# Reshaping a nanobody's interface with a MurR/RpiR regulator

The target is a MurR/RpiR family transcriptional regulator from Shinella, possibly a single domain of it: MEQPRDLAALKSAIASRLIALSDHHHRIARVAFERPEVIAFGTASSVAALFAVSPSTVIRLTKALGFVRFRDFRTLFREHLRRAAAGRRAIL

The starting binder is a nanobody (VHH): EVQLVESGGGVVQPGGSLRLSCVASRIIVSEHWMAWYRQTPGNQRDWLATILDTGSLYYADSVKGRFTVSRDNAKNTVYLQMNSLRPEDTALYYCRDEDDDYWGQGTLVTVSS

Co-folded model of the target and the binder:
């Protein structure tokens, strides 16, 4: 599966069932969309600790979502936060 | 090249407070994402807090409500105010420029009786 280009595309792919997720993976994805900073500034280990799962569970999630490495998954969330910040400055 | 110099570390009793400083050169801290991390021996660096160029603040759950990031743009300095310190907060604390991926050398915080 191709890597989603942005957070909205990822959310849509999960919602349209293009990506089948386990219960643990759904729980992690839901929190990530609500609190993107958890991923943007996290590691596989820090995210795993938050959800009481193994780091390999988080790595499997990132691969299931189409990312080669957790760093690539994290970049999607960082870009989301950066775009939100830029939009606020442009409005002012 | 970017330089980040942390200071303010030391030994403090549980329940105490410390303020860490990160003085930057060759960047303007208000134009960058600036963050604090910490590391214990044998472990990865753990993210604690980030201040965006817009002033938006993000905190890890482990420190939310106890730690506060701020900056003083006139001094080109980022701060980490640490309150209600616990022995598990003992670590080497790093300042990071998230945009350029530069790290300071770290300042040691020891929380013990």

Numbering runs sequentially along each chain, with no antibody scheme. Every structure and outcome here is computed, and none is measured.

The site is mostly helical. The target's Phe41, Leu81 and Ala85 offer nonpolar surface, accompanied by Glu37 and by positive charge from Arg35, Arg78, Arg82, Arg88 and Arg89. The binder meets it with all three CDR loops and part of its framework. Each round modifies the working design, meaning the best one so far.

## CDR2 and CDR3 at the target's arginines

Round 1 combines S56T and E98I. The binder's Ser56, in CDR2, hydrogen-bonds to the target's Arg88, while Glu98, in CDR3, forms a salt bridge with Arg78. With both replacements, the binder's predicted hold tightens greatly, and the variant becomes the working design.

Thr56 keeps the hydrogen bond, and Ile98 grazes the target's Phe41 and Arg78. In the binder's framework, Tyr37 gains a hydrogen bond to the backbone of Phe41, and Gln44 reaches the target's Thr43 and Ser45. The binder may be seated better, though neither replacement can be credited alone.

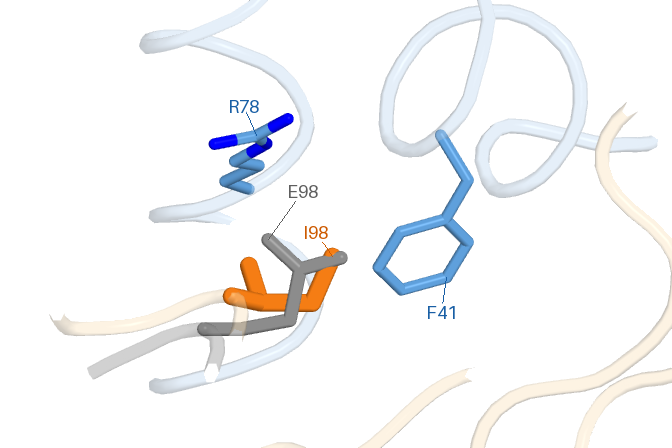
E98I beside the target's Phe41 and Arg78, with the old side chain gray, the new one orange and target residues blue. Only one of the repeated predictions is pictured each time, with dashes for its possible hydrogen bonds; the discussion ignores those that don't recur across predictions.

Round 2 makes Y59R, at a CDR2 tyrosine with no lasting target contact. The variant is predicted to bind worse and is set aside. Arg59 only brushes the target's Arg35. Like charges may repel here, but so faint a contact explains little.

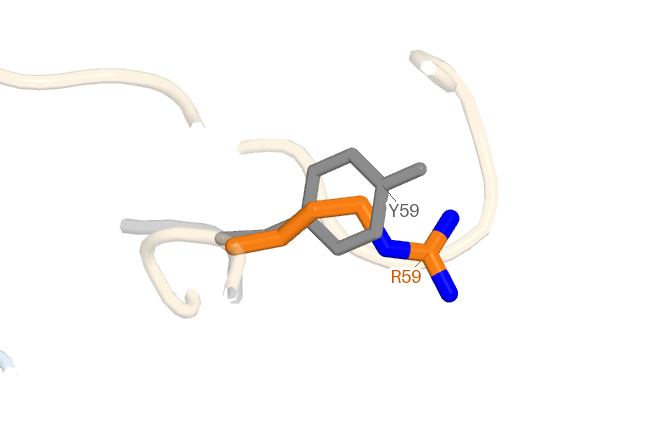
Y59R, with no target residue near enough to be drawn.

Round 3 makes T50D in CDR2, where the threonine rests against the target's Phe41. Compared with the working design, this variant ranks far lower for predicted binding. No reliable bound arrangement emerges. Burying a carboxylate against an aromatic ring would strip away its water without supplying a partner charge, a plausible cause.

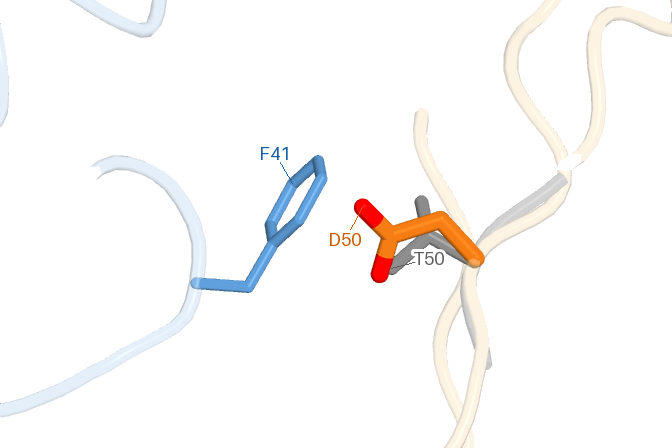
T50D, overlaid on the working design's pose, beside the target's Phe41.

Round 4 makes R96Y in CDR3, where the arginine lies near the like charge of the target's Arg78. The replacement reduces predicted affinity. Tyr96 finds no stable contact, and the binder's Gln44 loses its packing on the target's Ser46. Arg96 may contribute something that outweighs the apparent repulsion.

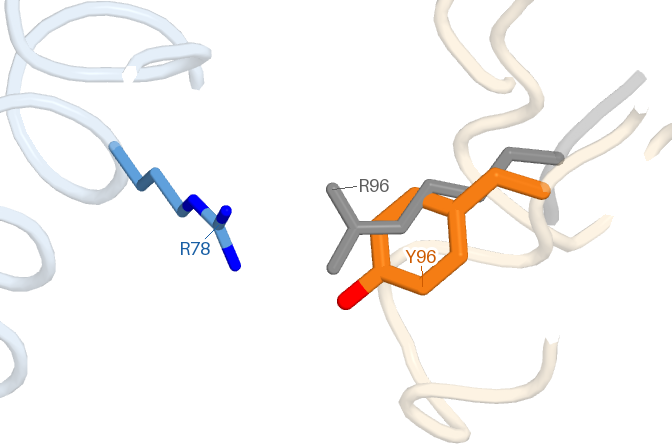
R96Y near the target's Arg78.

## Around the target's Phe41 and Leu81

Round 5 makes Y58W in CDR2, where the tyrosine packs against the target's Glu37, Phe41 and Leu81. The variant loses a great deal of predicted affinity. Trp58 touches the same residues, while the binder's Thr54 slips off Arg89. The larger ring may crowd the loop, although the contacts hardly account for so large a drop.

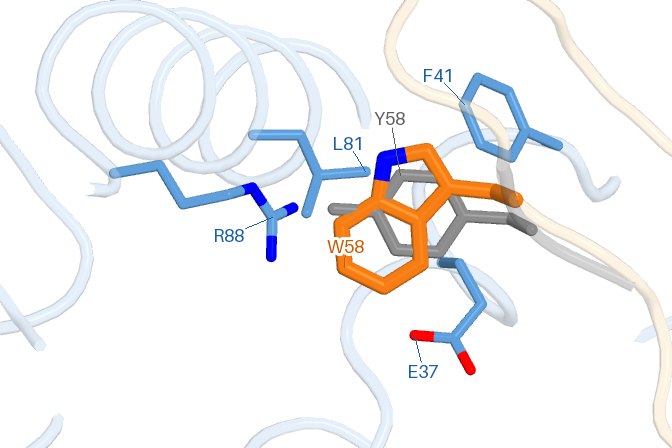
Y58W among the target's Glu37, Phe41, Leu81 and Arg88.

Round 6 makes W33F in CDR1, where the tryptophan lies against the target's Phe41, Arg78, Leu81 and Arg82. The computed verdict is beneficial, and Phe33 joins the working design.

The smaller ring keeps all these partners. The binder's Leu52 now reaches Phe41, and its Asp53 packs and forms a salt bridge with Arg82. In exchange, its Gln44, Trp47 and Tyr58 let go of Thr43, Glu37 and Leu81, respectively. Phenylalanine perhaps covers the patch while letting neighboring side chains settle closer.

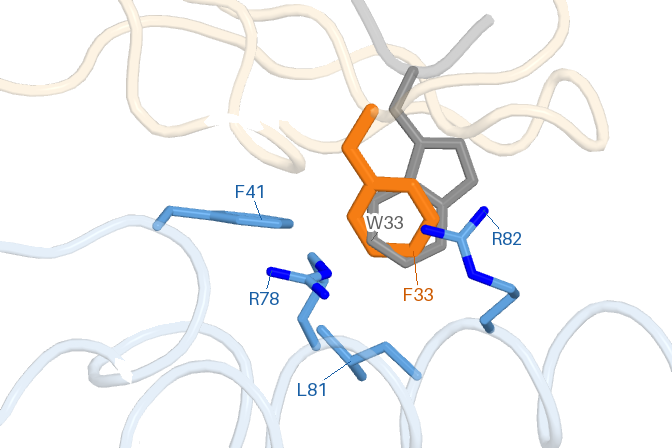
W33F against the target's Phe41, Arg78, Leu81 and Arg82.

Round 7 pairs G55T with R96L. The binder's Gly55, in CDR2, grazes the target's Arg89. In the current model, its Arg96 hydrogen-bonds to the backbone of the target's Phe41 and Gly42, near the positive Arg74. With this pair, the predicted hold loosens.

Thr55 skims Arg88, Leu96 has no persistent partner, and the binder shifts, trading some contacts for others. Lost backbone hydrogen bonds could explain both this result and round 4, since neither leucine nor tyrosine can mimic arginine's guanidinium group. Giving up a flexible glycine may also matter.

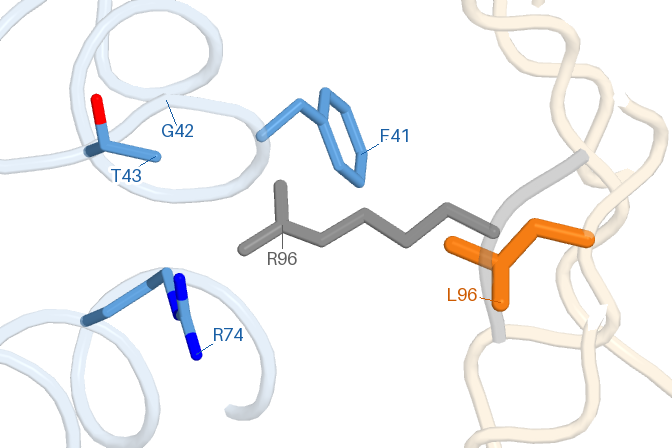
R96L near the target's Phe41, Gly42, Thr43 and Arg74.

Round 8 makes T50S, removing a methyl group from the threonine that contacts the target's Phe41. The variant is expected to bind worse, so Thr50 stays. Ser50 still touches Phe41, but the binder's Phe33 no longer does. The methyl probably helps keep the packing around that ring snug.

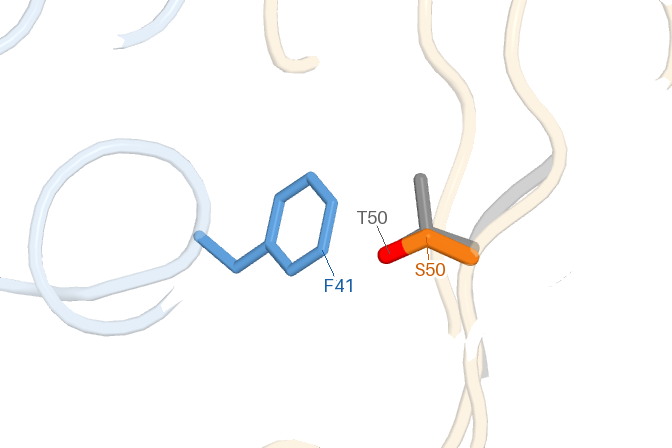
T50S beside the target's Phe41.

## Acidic side chains along the basic helix

Round 9 makes D101W in CDR3, where the aspartate packs against the target's Arg74 and forms a salt bridge with it. Against the working design, the variant ranks far lower in predicted binding.

Trp101 makes no consistent contact. The binder's Phe33, Leu52 and Asp53 each lose packing, despite new polar contacts elsewhere. The likely cost is exchanging a charge pair for bulk that has nowhere useful to sit.

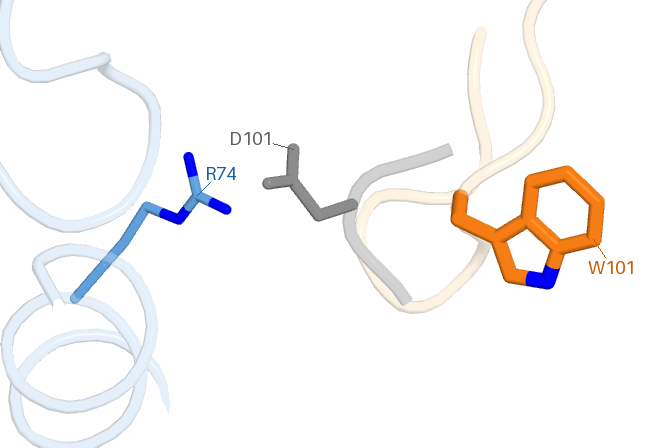
D101W near the target's Arg74.

Round 10 makes D99E in CDR3. The aspartate forms salt bridges with the target's Arg78 and Arg82, near the like-charged Glu79, and also engages Arg78 through packing and a backbone hydrogen bond. The replacement sharply reduces predicted affinity.

Of these contacts, Glu99 keeps only the bridge to Arg82, and packing is reshuffled elsewhere. The charge is unchanged, so the extra methylene probably spoils a geometry suited to the shorter acid.

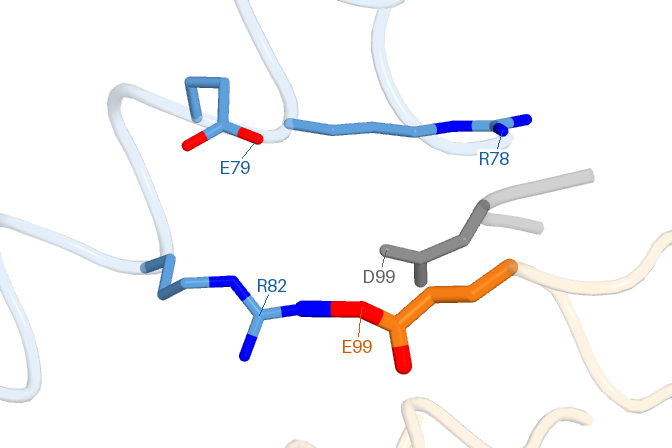
D99E among the target's Arg78, Glu79 and Arg82.

Round 11 makes T54D in CDR2. The threonine packs on the target's Ala85 and Arg89, with a backbone hydrogen bond to the latter. The variant gains predicted affinity and becomes the working design.

Asp54 keeps the packing and adds a salt bridge to Arg88, though the backbone bond goes. The binder shifts: its Thr56 hydrogen-bonds to Arg88, and Trp47 and Tyr58 regain Glu37 and Leu81, while Phe33, Leu52 and Asp53 give up some packing. The acid probably helps because, unlike at position 50, a positive partner is within reach.

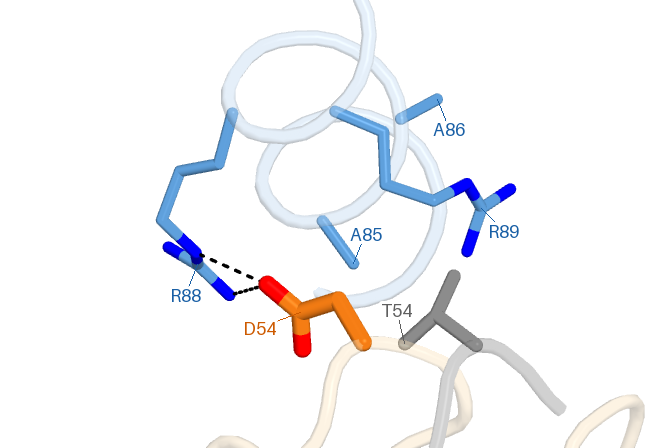
T54D beside the target's Ala85, Ala86, Arg88 and Arg89.

## The nonpolar patch and its rim

Round 12 makes T50G, deleting the binder side chain that rests on the target's Phe41. The computed verdict is strongly detrimental. Gly50 scarcely reaches the ring. The binder's Ala35 and Tyr58 now touch Phe41, but its Trp47 loses Glu37 and Tyr58 loses Leu81. Glycine likely leaves a gap that this rearrangement cannot make up for.

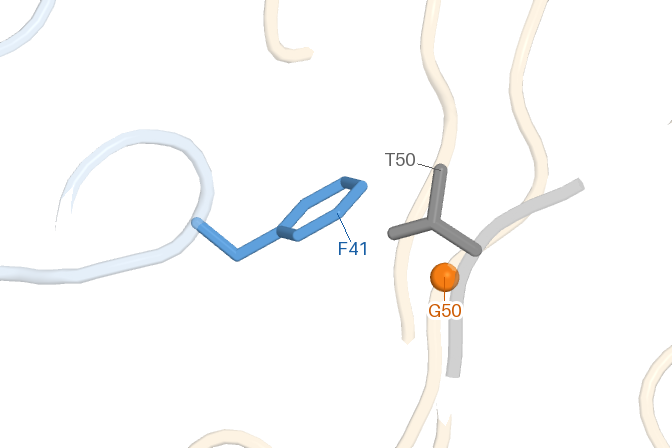
T50G beside the target's Phe41.

Round 13 combines T50M and D54G. The binder's Thr50 contacts the target's Phe41, while Asp54 lies against Ala85 and Arg89 and pairs with Arg88. With these replacements, the predicted hold loosens greatly. The model finds no dependable placement for the binder. Methionine may be too long for its space, and glycine cannot form the salt bridge, but their effects cannot be separated.

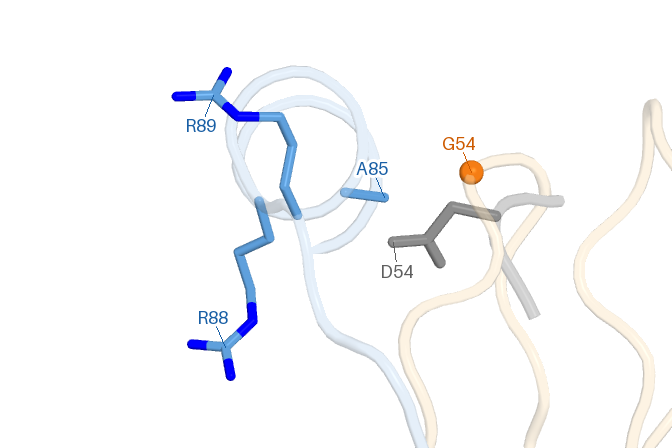
D54G near the target's Ala85, Arg88 and Arg89.

Round 14 combines F33H and Y58Q. The binder's Phe33 covers the target's Phe41, Leu81 and Arg82, and its Tyr58 covers Glu37 and Leu81. The variant is predicted to bind far worse. Its position on the target is uncertain, leaving no contacts to interpret. Both new side chains are more polar, which plausibly suits this greasy surface poorly, though either could be responsible.

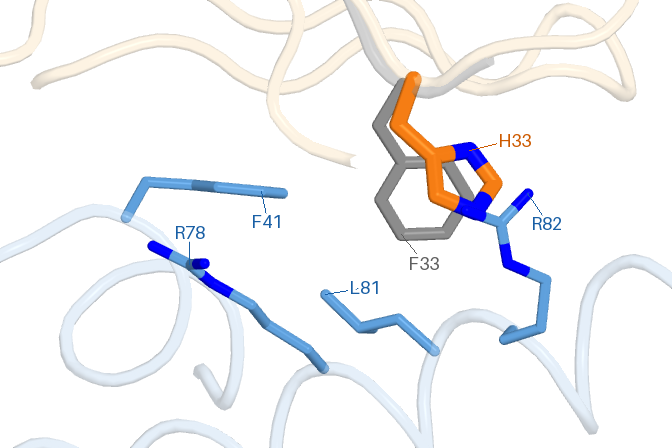
F33H, overlaid on the working design's pose, among the target's Phe41, Arg78, Leu81 and Arg82.

Round 15 combines I98G and D99Q in CDR3. Ile98 now packs against the target's Phe41 and Arg78, and Asp99 pairs with Arg82. Beside the working design, the variant ranks far lower for predicted binding. No trustworthy complex is modelled. Removing nonpolar bulk and a negative charge together may leave the loop unanchored, with each one's share unknown.

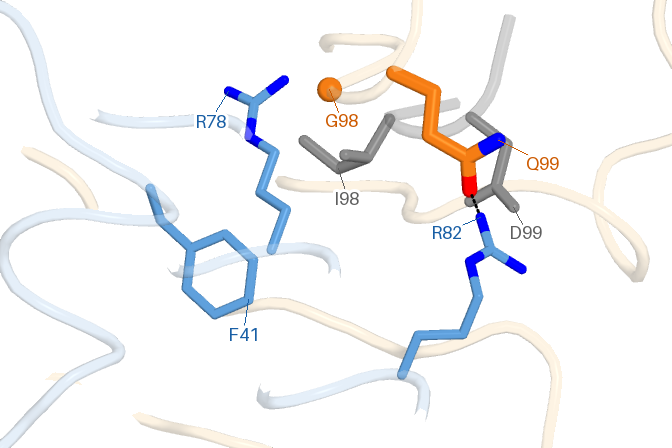
I98G and D99Q near the target's Phe41, Arg78 and Arg82.

Round 16 makes Y58F, removing the hydroxyl from the binder ring that contacts the target's Glu37 and Leu81. The replacement is roughly neutral for predicted affinity, and the working design keeps Tyr58. Phe58 has the same partners, suggesting that the ring does the work and the hydroxyl adds little.

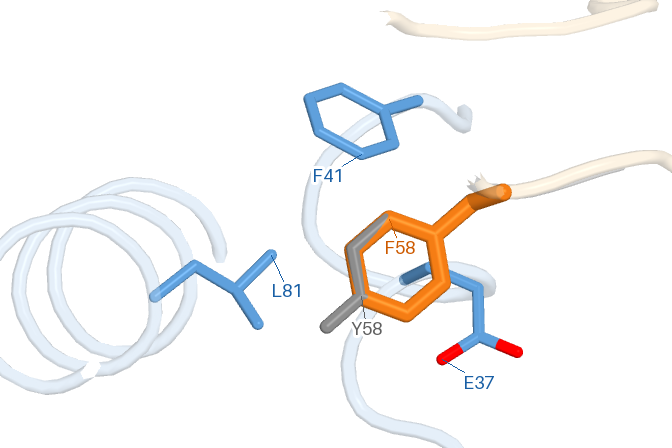
Y58F among the target's Glu37, Phe41 and Leu81.

## What this target wants from a binder

The best design overall comes from round 11 and carries W33F, T54D, S56T and E98I. It is predicted to bind far better than the starting nanobody, with a confidently modelled interface: EVQLVESGGGVVQPGGSLRLSCVASRIIVSEHFMAWYRQTPGNQRDWLATILDDGTLYYADSVKGRFTVSRDNAKNTVYLQMNSLRPEDTALYYCRDIDDDYWGQGTLVTVSS

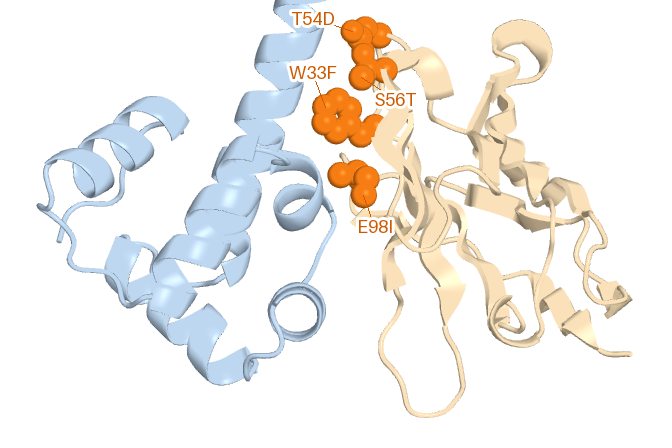
The whole final complex, with the target pale blue, the binder pale orange and side chains that differ from the start as orange spheres.

The predictions favor close-fitting nonpolar cover for the target's Phe41 and Leu81, supplied by the binder's Phe33, Trp47, Thr50, Tyr58 and Ile98. Phenylalanine is preferred to tryptophan at position 33, and tyrosine or phenylalanine serves at 58. At 50, threonine outperforms serine, glycine and aspartate. Ile98 and Thr56 are supported as a pair.

Around that patch, the predictions favor short acids facing the target's arginines: the binder's Asp53 toward Arg82 and Arg89, Asp54 toward Arg88, and Asp99 toward Arg82. Asp101 and Arg96 also appear worth keeping, although their favorable contacts show up only in some models. The framework contributes polar contacts through Tyr37, Gln44 and Asp61.

The predictions argue against putting an acid against Phe41, hollowing out position 50, placing tryptophan at 58 or 101, adding arginine at 59, or lengthening Asp99. On this surface, a side chain's size and reach appear to matter as much as its charge.